Substitutions in a minibinder against a Chitinophagaceae DUF4890 protein

The target is a DUF4890 domain-containing protein from Chitinophagaceae. Its site is a lysine-rich helical surface with an adjoining loop.

Target sequence: MKKILLVCCFAVLGATSFAQSGPTDAPVSKEEKARQKARQEQDLNDAFKATGLTDSQVSSVREVLETASKASKELKANTALTEDQKVEAKKKISDDKNTRLKEIMGADTYRKWNEVRKEQKARASAE

The first reference is a three-helix minibinder of 92 residues: WREVMRLMRRLMRVMERKPDDPRAWDNLDDFMEDKMDVQIETSEKIMAVRARLAAAGGNSKERRRLMRELERIREDFRRKMEKLLRDVLRAN

Predicted starting complex, target first:
Amino acid sequence: MKKILLVCCFAVLGATSFAQSGPTDAPVSKEEKARQKARQEQDLNDAFKATGLTDSQVSSVREVLETASKASKELKANTALTEDQKVEAKKKISDDKNTRLKEIMGADTYRKWNEVRKEQKARASAE
Amino acid sequence: WREVMRLMRRLMRVMERKPDDPRAWDNLDDFMEDKMDVQIETSEKIMAVRARLAAAGGNSKERRRLMRELERIREDFRRKMEKLLRDVLRAN
Repeated sequence: MKKILLVCCFAVLGATSFAQSGPTDAPVSKEEKARQKARQEQDLNDAFKATGLTDSQVSSVREVLETASKASKELKANTALTEDQKVEAKKKISDDKNTRLKEIMGADTYRKWNEVRKEQKARASAE
Repeated sequence: WREVMRLMRRLMRVMERKPDDPRAWDNLDDFMEDKMDVQIETSEKIMAVRARLAAAGGNSKERRRLMRELERIREDFRRKMEKLLRDVLRAN
């Protein structure tokens, strides 16, 4: 837990160093984002295997994740909402996503899923 | 940059308090993705200005103008980071 939070601080310090530094610092590029996305896809597949989901459950989970991602992107593009309205809409997107995941997996598998995903996110932040 | 660090420490405390809350993790994921996008945008702008600095040679007027542009880009990045941090803290 504490190492994860320190990595978040390190990421901000890296951004500060980037702003002050010459060309040898590690700039963030579209290629690095593409590598991050590929790693996220691998982690997702690893989590499906680690939790023992059936192919049908995997398909349902992917649909839930895609629906939440789409809703989030639409929310970010919406210029008609106040900040408070966007906060409430984000809560609903997250709650709907997590409710559906729990329904698909059942309580025990859902708990294990969250543990695996948390560990994956912690490892990704350290890189 | 002191304010950015203060806000980051507050975010760390939120995650320490809510380590098993899926909503808090969803909010952090969103922040990290938005931060990456802002970093990429800023990196592209800085690289473009640095290329123009290399091409300016001994033109001290143009170099001073480009250095001021770099400072504006850095300040914009700071403001965007503060906003992203305030938004994620507000969502928690």

All structures and binding outcomes here are computed, and none has been measured. Each candidate is built on the reference, the best design so far, and compared with it. Target residues are marked as such, and all others belong to the binder.

Under Asp20 to Leu, Arg50 to Ala and Ala91 to Leu, predicted affinity moves downward. Ala50 rests on target Pro23 and Leu91 on target Val87 and Lys90, but salt bridges disappear between loop position 20 and target Lys118, and between Asp30 and target Lys76. The added nonpolar contact apparently cannot repay the lost charge pairing.

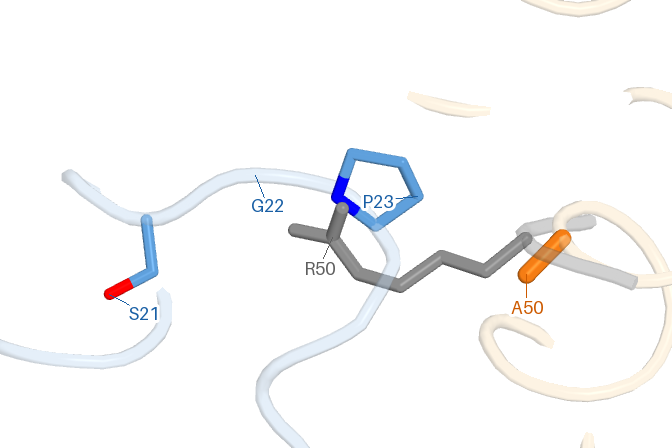
Arg50 to Ala near target Gly22 and Pro23, with the old side chain gray, the new one orange and target residues blue. Throughout, dashed lines are the polar contacts of just the one model drawn; some don't hold up in repeat predictions, and the text doesn't count them.

The variant with Asp30 to Lys, Asp37 to Gln, Ile40 to Ala and Glu44 to Phe falls far below the reference in predicted binding. It cannot be placed reliably, so its contacts are unknown. The replaced acids, all on helix 2, pair with target Lys76, Lys90, Lys33 and Lys30 in the reference, and a lysine facing that surface plausibly adds repulsion.

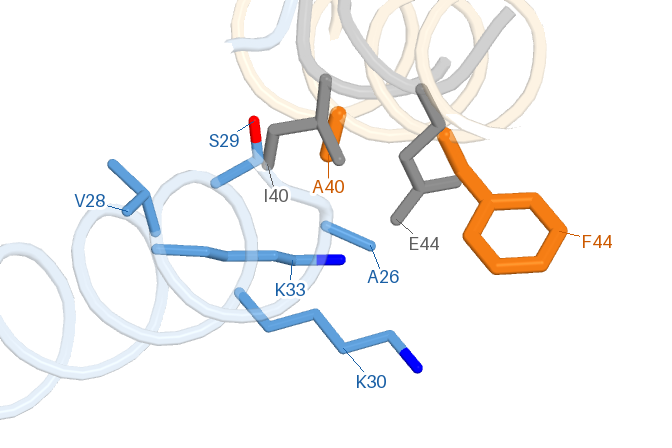
Ile40 to Ala and Glu44 to Phe, with target Val28, Lys30 and Lys33.

Once Glu33 to Tyr, Met36 to Leu and Arg74 to Val are introduced, the design becomes a weaker predicted binder. Tyr33 trades a salt bridge with target Lys37 for a hydrogen bond to target Gln40. Leu36 covers less surface than methionine, and Val74 on helix 3 loses the hydrogen bond to the backbone of target Ala19. Any of these could contribute.

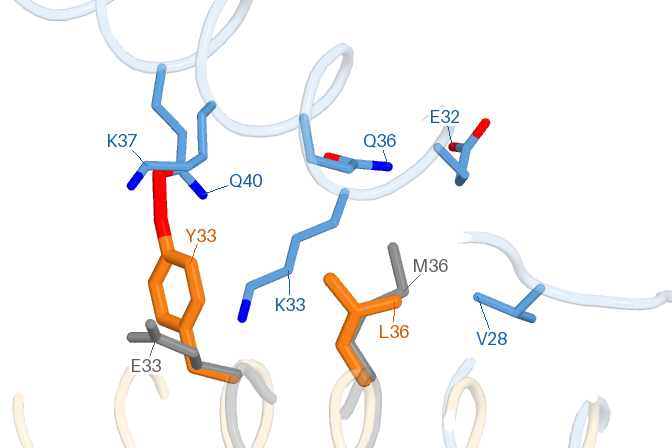
Met36 to Leu and Glu33 to Tyr, with target Lys33, Lys37 and Gln40.

The next candidate models Pro19 to Tyr and Ser43 to Leu, which appear to leave predicted binding about the same. Tyr19 lies against target Lys2 and Lys118, while Leu43 reaches target Ser29 but lacks the hydroxyl that bonds to the backbone of target Val28. Gains and losses may cancel, and neither substitution is kept.

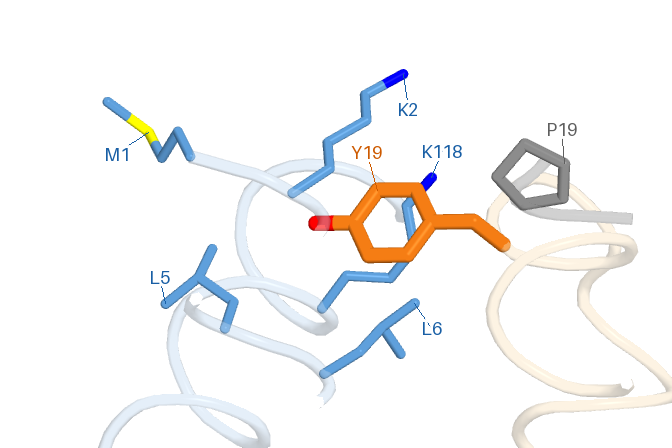
Pro19 to Tyr, with target Met1, Lys2 and Lys118.

Under Met12 to Gln, Leu28 to Tyr and Ile40 to Val, computed affinity moves upward. Tyr28 on helix 2 adds a hydrogen bond to target Ser125, and the smaller Val40 still meets target Val28 and Lys33. Gln12 on helix 1 leaves target Leu5 as the pose shifts. The credit cannot be divided, and this candidate becomes the reference.

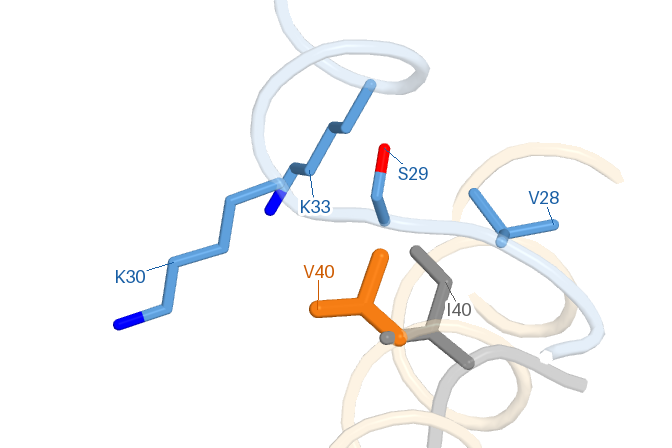
Ile40 to Val, with target Val28, Ser29, Lys30 and Lys33.

The variant carrying Met8 to Ser, Asp26 to Glu and Met47 to Thr greatly underperforms the reference in modeled binding. The methionines have little or no target contact, whereas Asp26 on helix 2 bonds to target Ser94, Lys97 and Asn98. Glutamate keeps the charge but misses target Asn98, perhaps because it is too long. In the shifted pose, Asp30 also loses target Lys76.

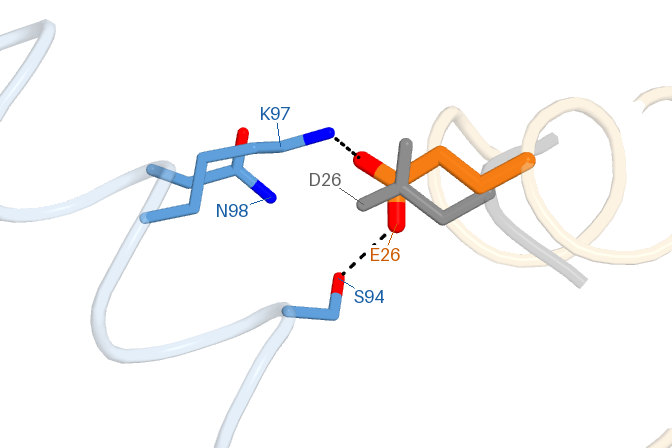
Asp26 to Glu, with target Ser94, Lys97 and Asn98.

Once Trp1 to Ala and Asp26 to Gln are introduced, the binder is predicted to become much weaker. Trp1 only grazes the target in the reference. Gln26 keeps the hydrogen bonds but cannot form the salt bridge to target Lys97, and Asp30 again parts from target Lys76. Position 26 seems to need both charge and short reach, although it is never changed alone.

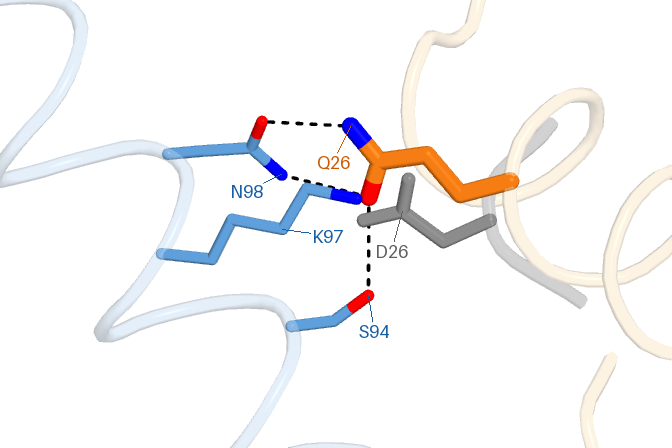
Asp26 to Gln, with target Ser94, Lys97 and Asn98.

Modeled next are Lys35 to Ser and Met36 to Leu, which appear to enhance binding. Position 35 has no lasting contact either way. Leu36 keeps only target Val28, while the pose shifts and brings Val40 against target Lys30. Removing a positive charge near so many lysines may help, but the contacts offer no clear explanation. Both substitutions enter the reference.

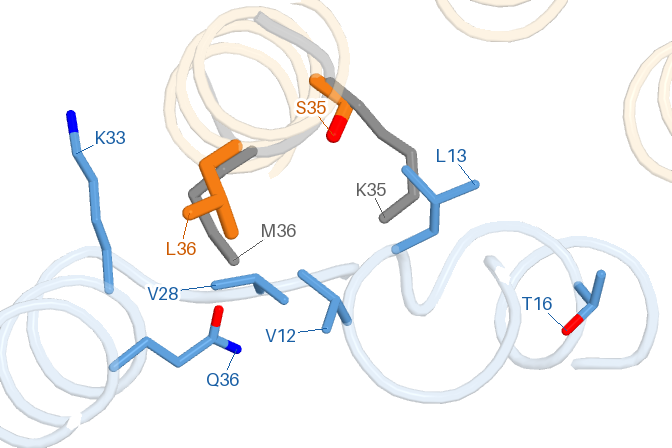
Met36 to Leu and Lys35 to Ser, with target Val28, Lys33 and Gln36.

Under Asp30 to Glu and Arg90 to Tyr, predicted affinity hardly moves. Glu30 pairs with target Lys90 but drops target Lys76, while Tyr90 on helix 3 adds contact with target Glu83 and a hydrogen bond to target Asp84. That lost bridge is apparently dispensable or compensated here. The reference stays.

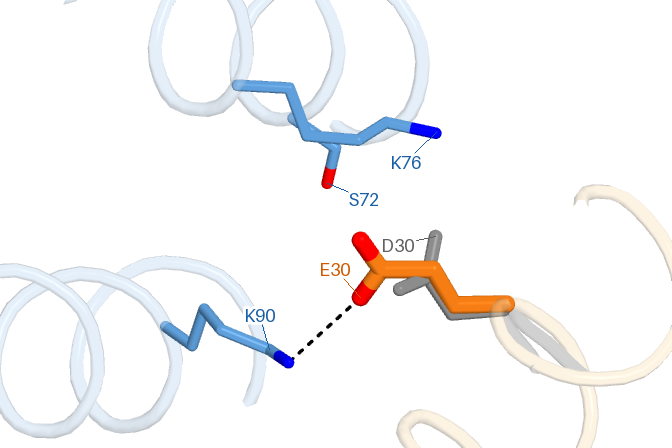
Asp30 to Glu, with target Lys76 and Lys90.

The variant with Val4 to Pro, Glu16 to Asp, Pro19 to Asp and Glu33 to Asp outperforms the reference in predicted binding. Asp19 in the loop adds a salt bridge to target Lys118, a plausible source of the gain, and Asp33 retains target Lys37. Pro4 and Asp16 make no stable contact. As the pose shifts, Val40 bonds backbone to backbone with target Val28, and Ile46 meets target Pro27. All four substitutions carry forward.

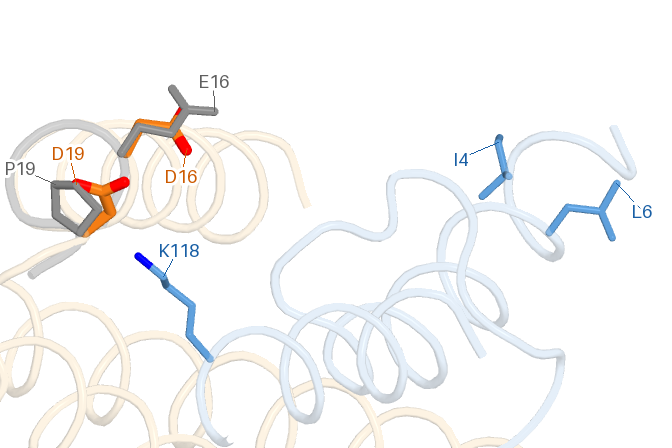
Pro19 to Asp and Glu16 to Asp, with target Leu6 and Lys118.

Once Trp25 to Tyr, Leu36 to Asn, Val40 to Ala and Arg74 to Leu are introduced, the design becomes a far weaker predicted binder. The smaller ring of Tyr25 loses target Lys121, Asn36 leaves target Val28 to bond with target Gln36, and Ala40 no longer reaches target Lys30 or Lys33. Thinner nonpolar packing along helix 2 is a likely cause.

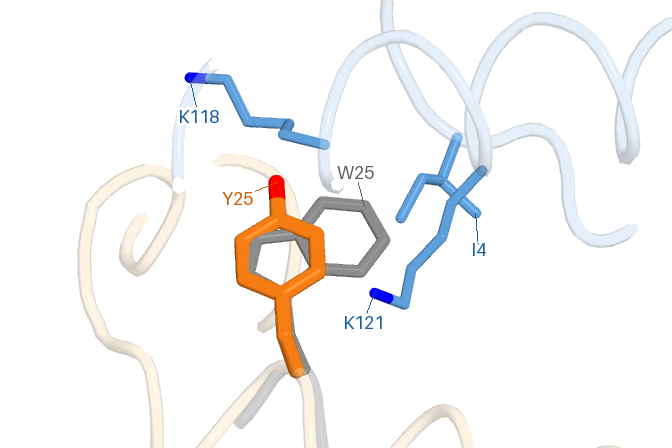
Trp25 to Tyr, with target Ile4, Lys118 and Lys121.

This candidate models Gln12 to Tyr, Arg23 to Glu, Asp33 to Gln and Phe77 to Tyr, which appear to impair predicted binding severely. Glu23 puts a like charge beside target Asp95, where arginine forms a salt bridge, and Gln33 holds target Lys37 by only a hydrogen bond. These changes probably outweigh the new contacts of Tyr12 with target Leu5 and Cys8, and of Tyr77 with target Pro27.

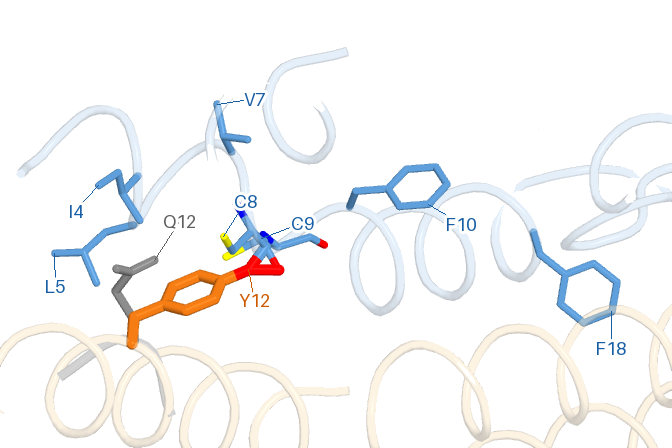
Gln12 to Tyr, with target Leu5 and Cys8.

Under Met32 to Thr, Glu71 to Met and Phe77 to Ile, expected affinity moves downward. None of these positions has firm target contact before or after, so the effect looks indirect. The binder shifts, Leu36 leaves target Val28, and Gln39 loses both target Pro27 and its hydrogen bond to the backbone of target Val28.

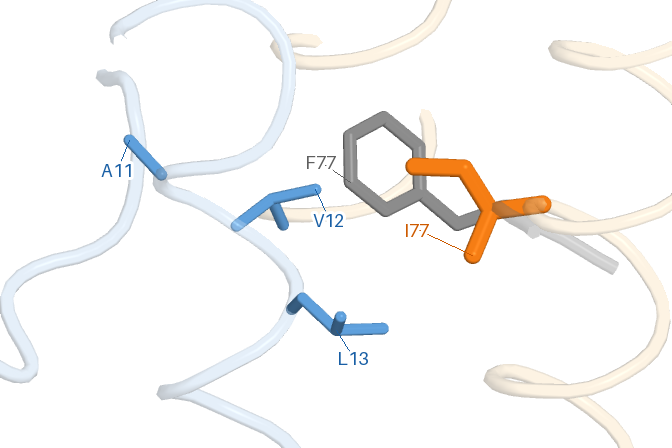
Phe77 to Ile, with target Val12 and Leu13.

The variant with Arg23 to Lys, Tyr28 to Leu and Arg74 to Lys underperforms the reference in computed binding. Lys23 preserves the bridge to target Asp95, Leu28 loses a faint contact with target Ser125, and Lys74 only brushes the target. The cost may lie in the altered pose, which breaks the backbone bond of Val40 and lifts Ile46 off target Pro27.

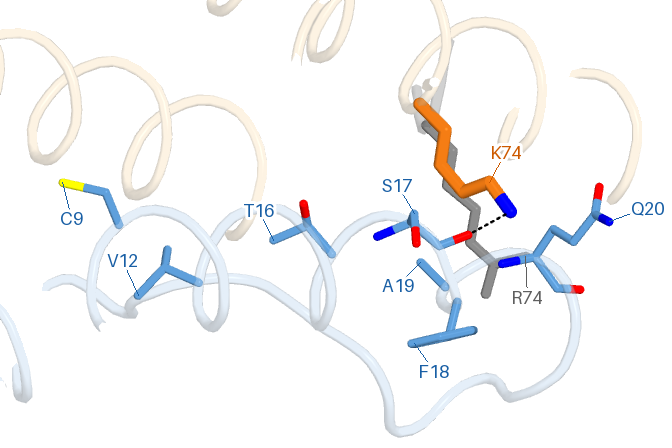
Arg74 to Lys, with target Phe18 and Ala19.

Once Leu11 to Val, Asn27 to Asp, Leu36 to Met and Phe77 to Ile are introduced, predicted binding becomes weaker. Asp27 and Glu44 gain salt bridges to target Lys90 and Lys30, respectively. However, Met36 lies on target Lys33 and Gln36 instead of target Val28, whose backbone loses its bonds to Gln39 and Val40. Extra charge pairs seem not to replace that hold on the loop.

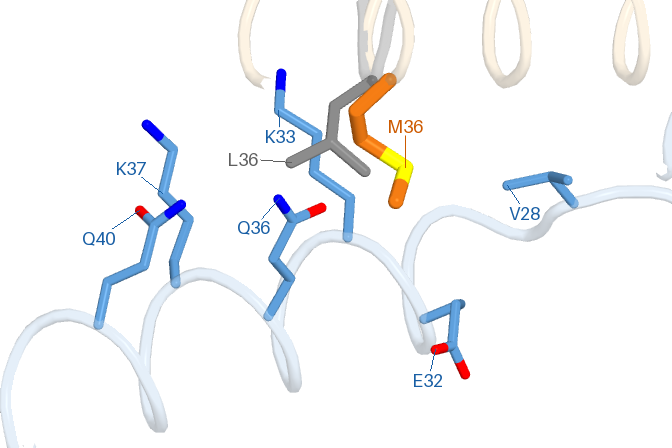
Leu36 to Met, with target Val28, Lys33 and Gln36.

Modeled here are Ser35 to Met, Leu36 to Trp, Glu71 to Lys and Arg74 to Gln, which appear to impair binding. Trp36 spreads across target Val28, Glu32 and Gln36, and Lys71 and Gln74 reach target Phe18. Yet Gln39 again loses target Pro27 and its backbone partner, possibly because the bulky ring displaces the helix.

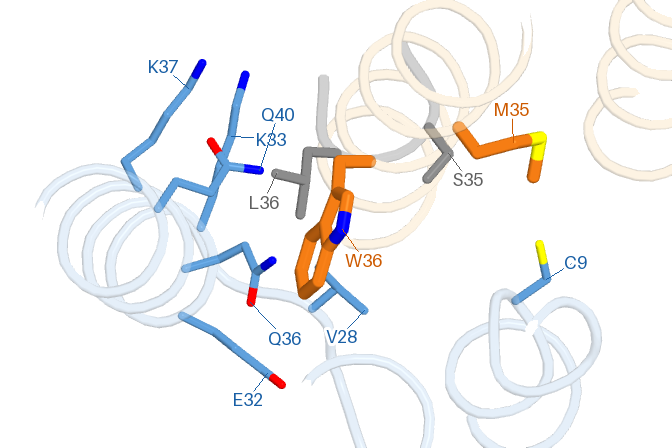
Leu36 to Trp and Ser35 to Met, with target Val28, Glu32 and Gln36.

The best design is the reference carrying Pro4, Gln12, Asp16, Asp19, Tyr28, Asp33, Ser35, Leu36 and Val40. Its predicted binding is far better than that of the starting design, and its interface is modeled with confidence.

Final sequence: WREPMRLMRRLQRVMDRKDDDPRAWDNYDDFMDDSLDVQVETSEKIMAVRARLAAAGGNSKERRRLMRELERIREDFRRKMEKLLRDVLRAN

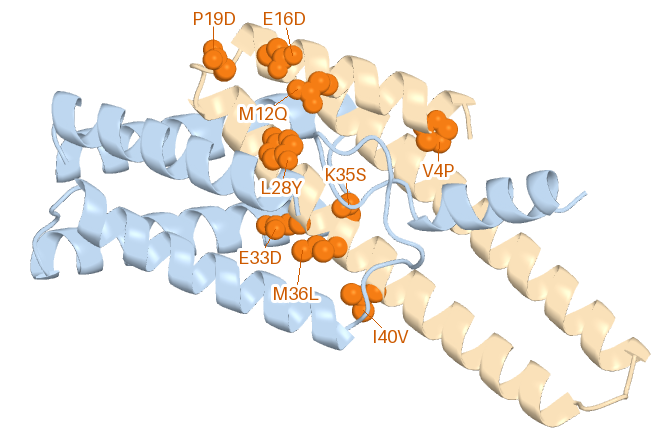
The final complex, with the target pale blue, the binder pale orange and side chains that differ from the start as orange spheres.

The predictions favor an acidic face along helix 2 and the loop before it, although grouped substitutions make each preference an inference. Asp19 and Asp20 pair with target Lys118, and aspartates at 26, 29, 30, 33, 34 and 37 meet further target lysines. Position 26 appears to need aspartate specifically, while 30 and 33 accept either acid. Position 23 favors a positive side chain, arginine here, opposite target Asp95, and position 25 favors a broad tryptophan ring against target Lys118 and Lys121.

Around target Pro27 and Val28, the predictions favor moderately sized nonpolar residues at 36, 40 and 46, with Gln39 and the Val40 backbone supplying hydrogen bonds. They disfavor neutralizing or reversing the paired charges, shrinking position 40 to alanine, and gaining contact elsewhere at the expense of this target loop.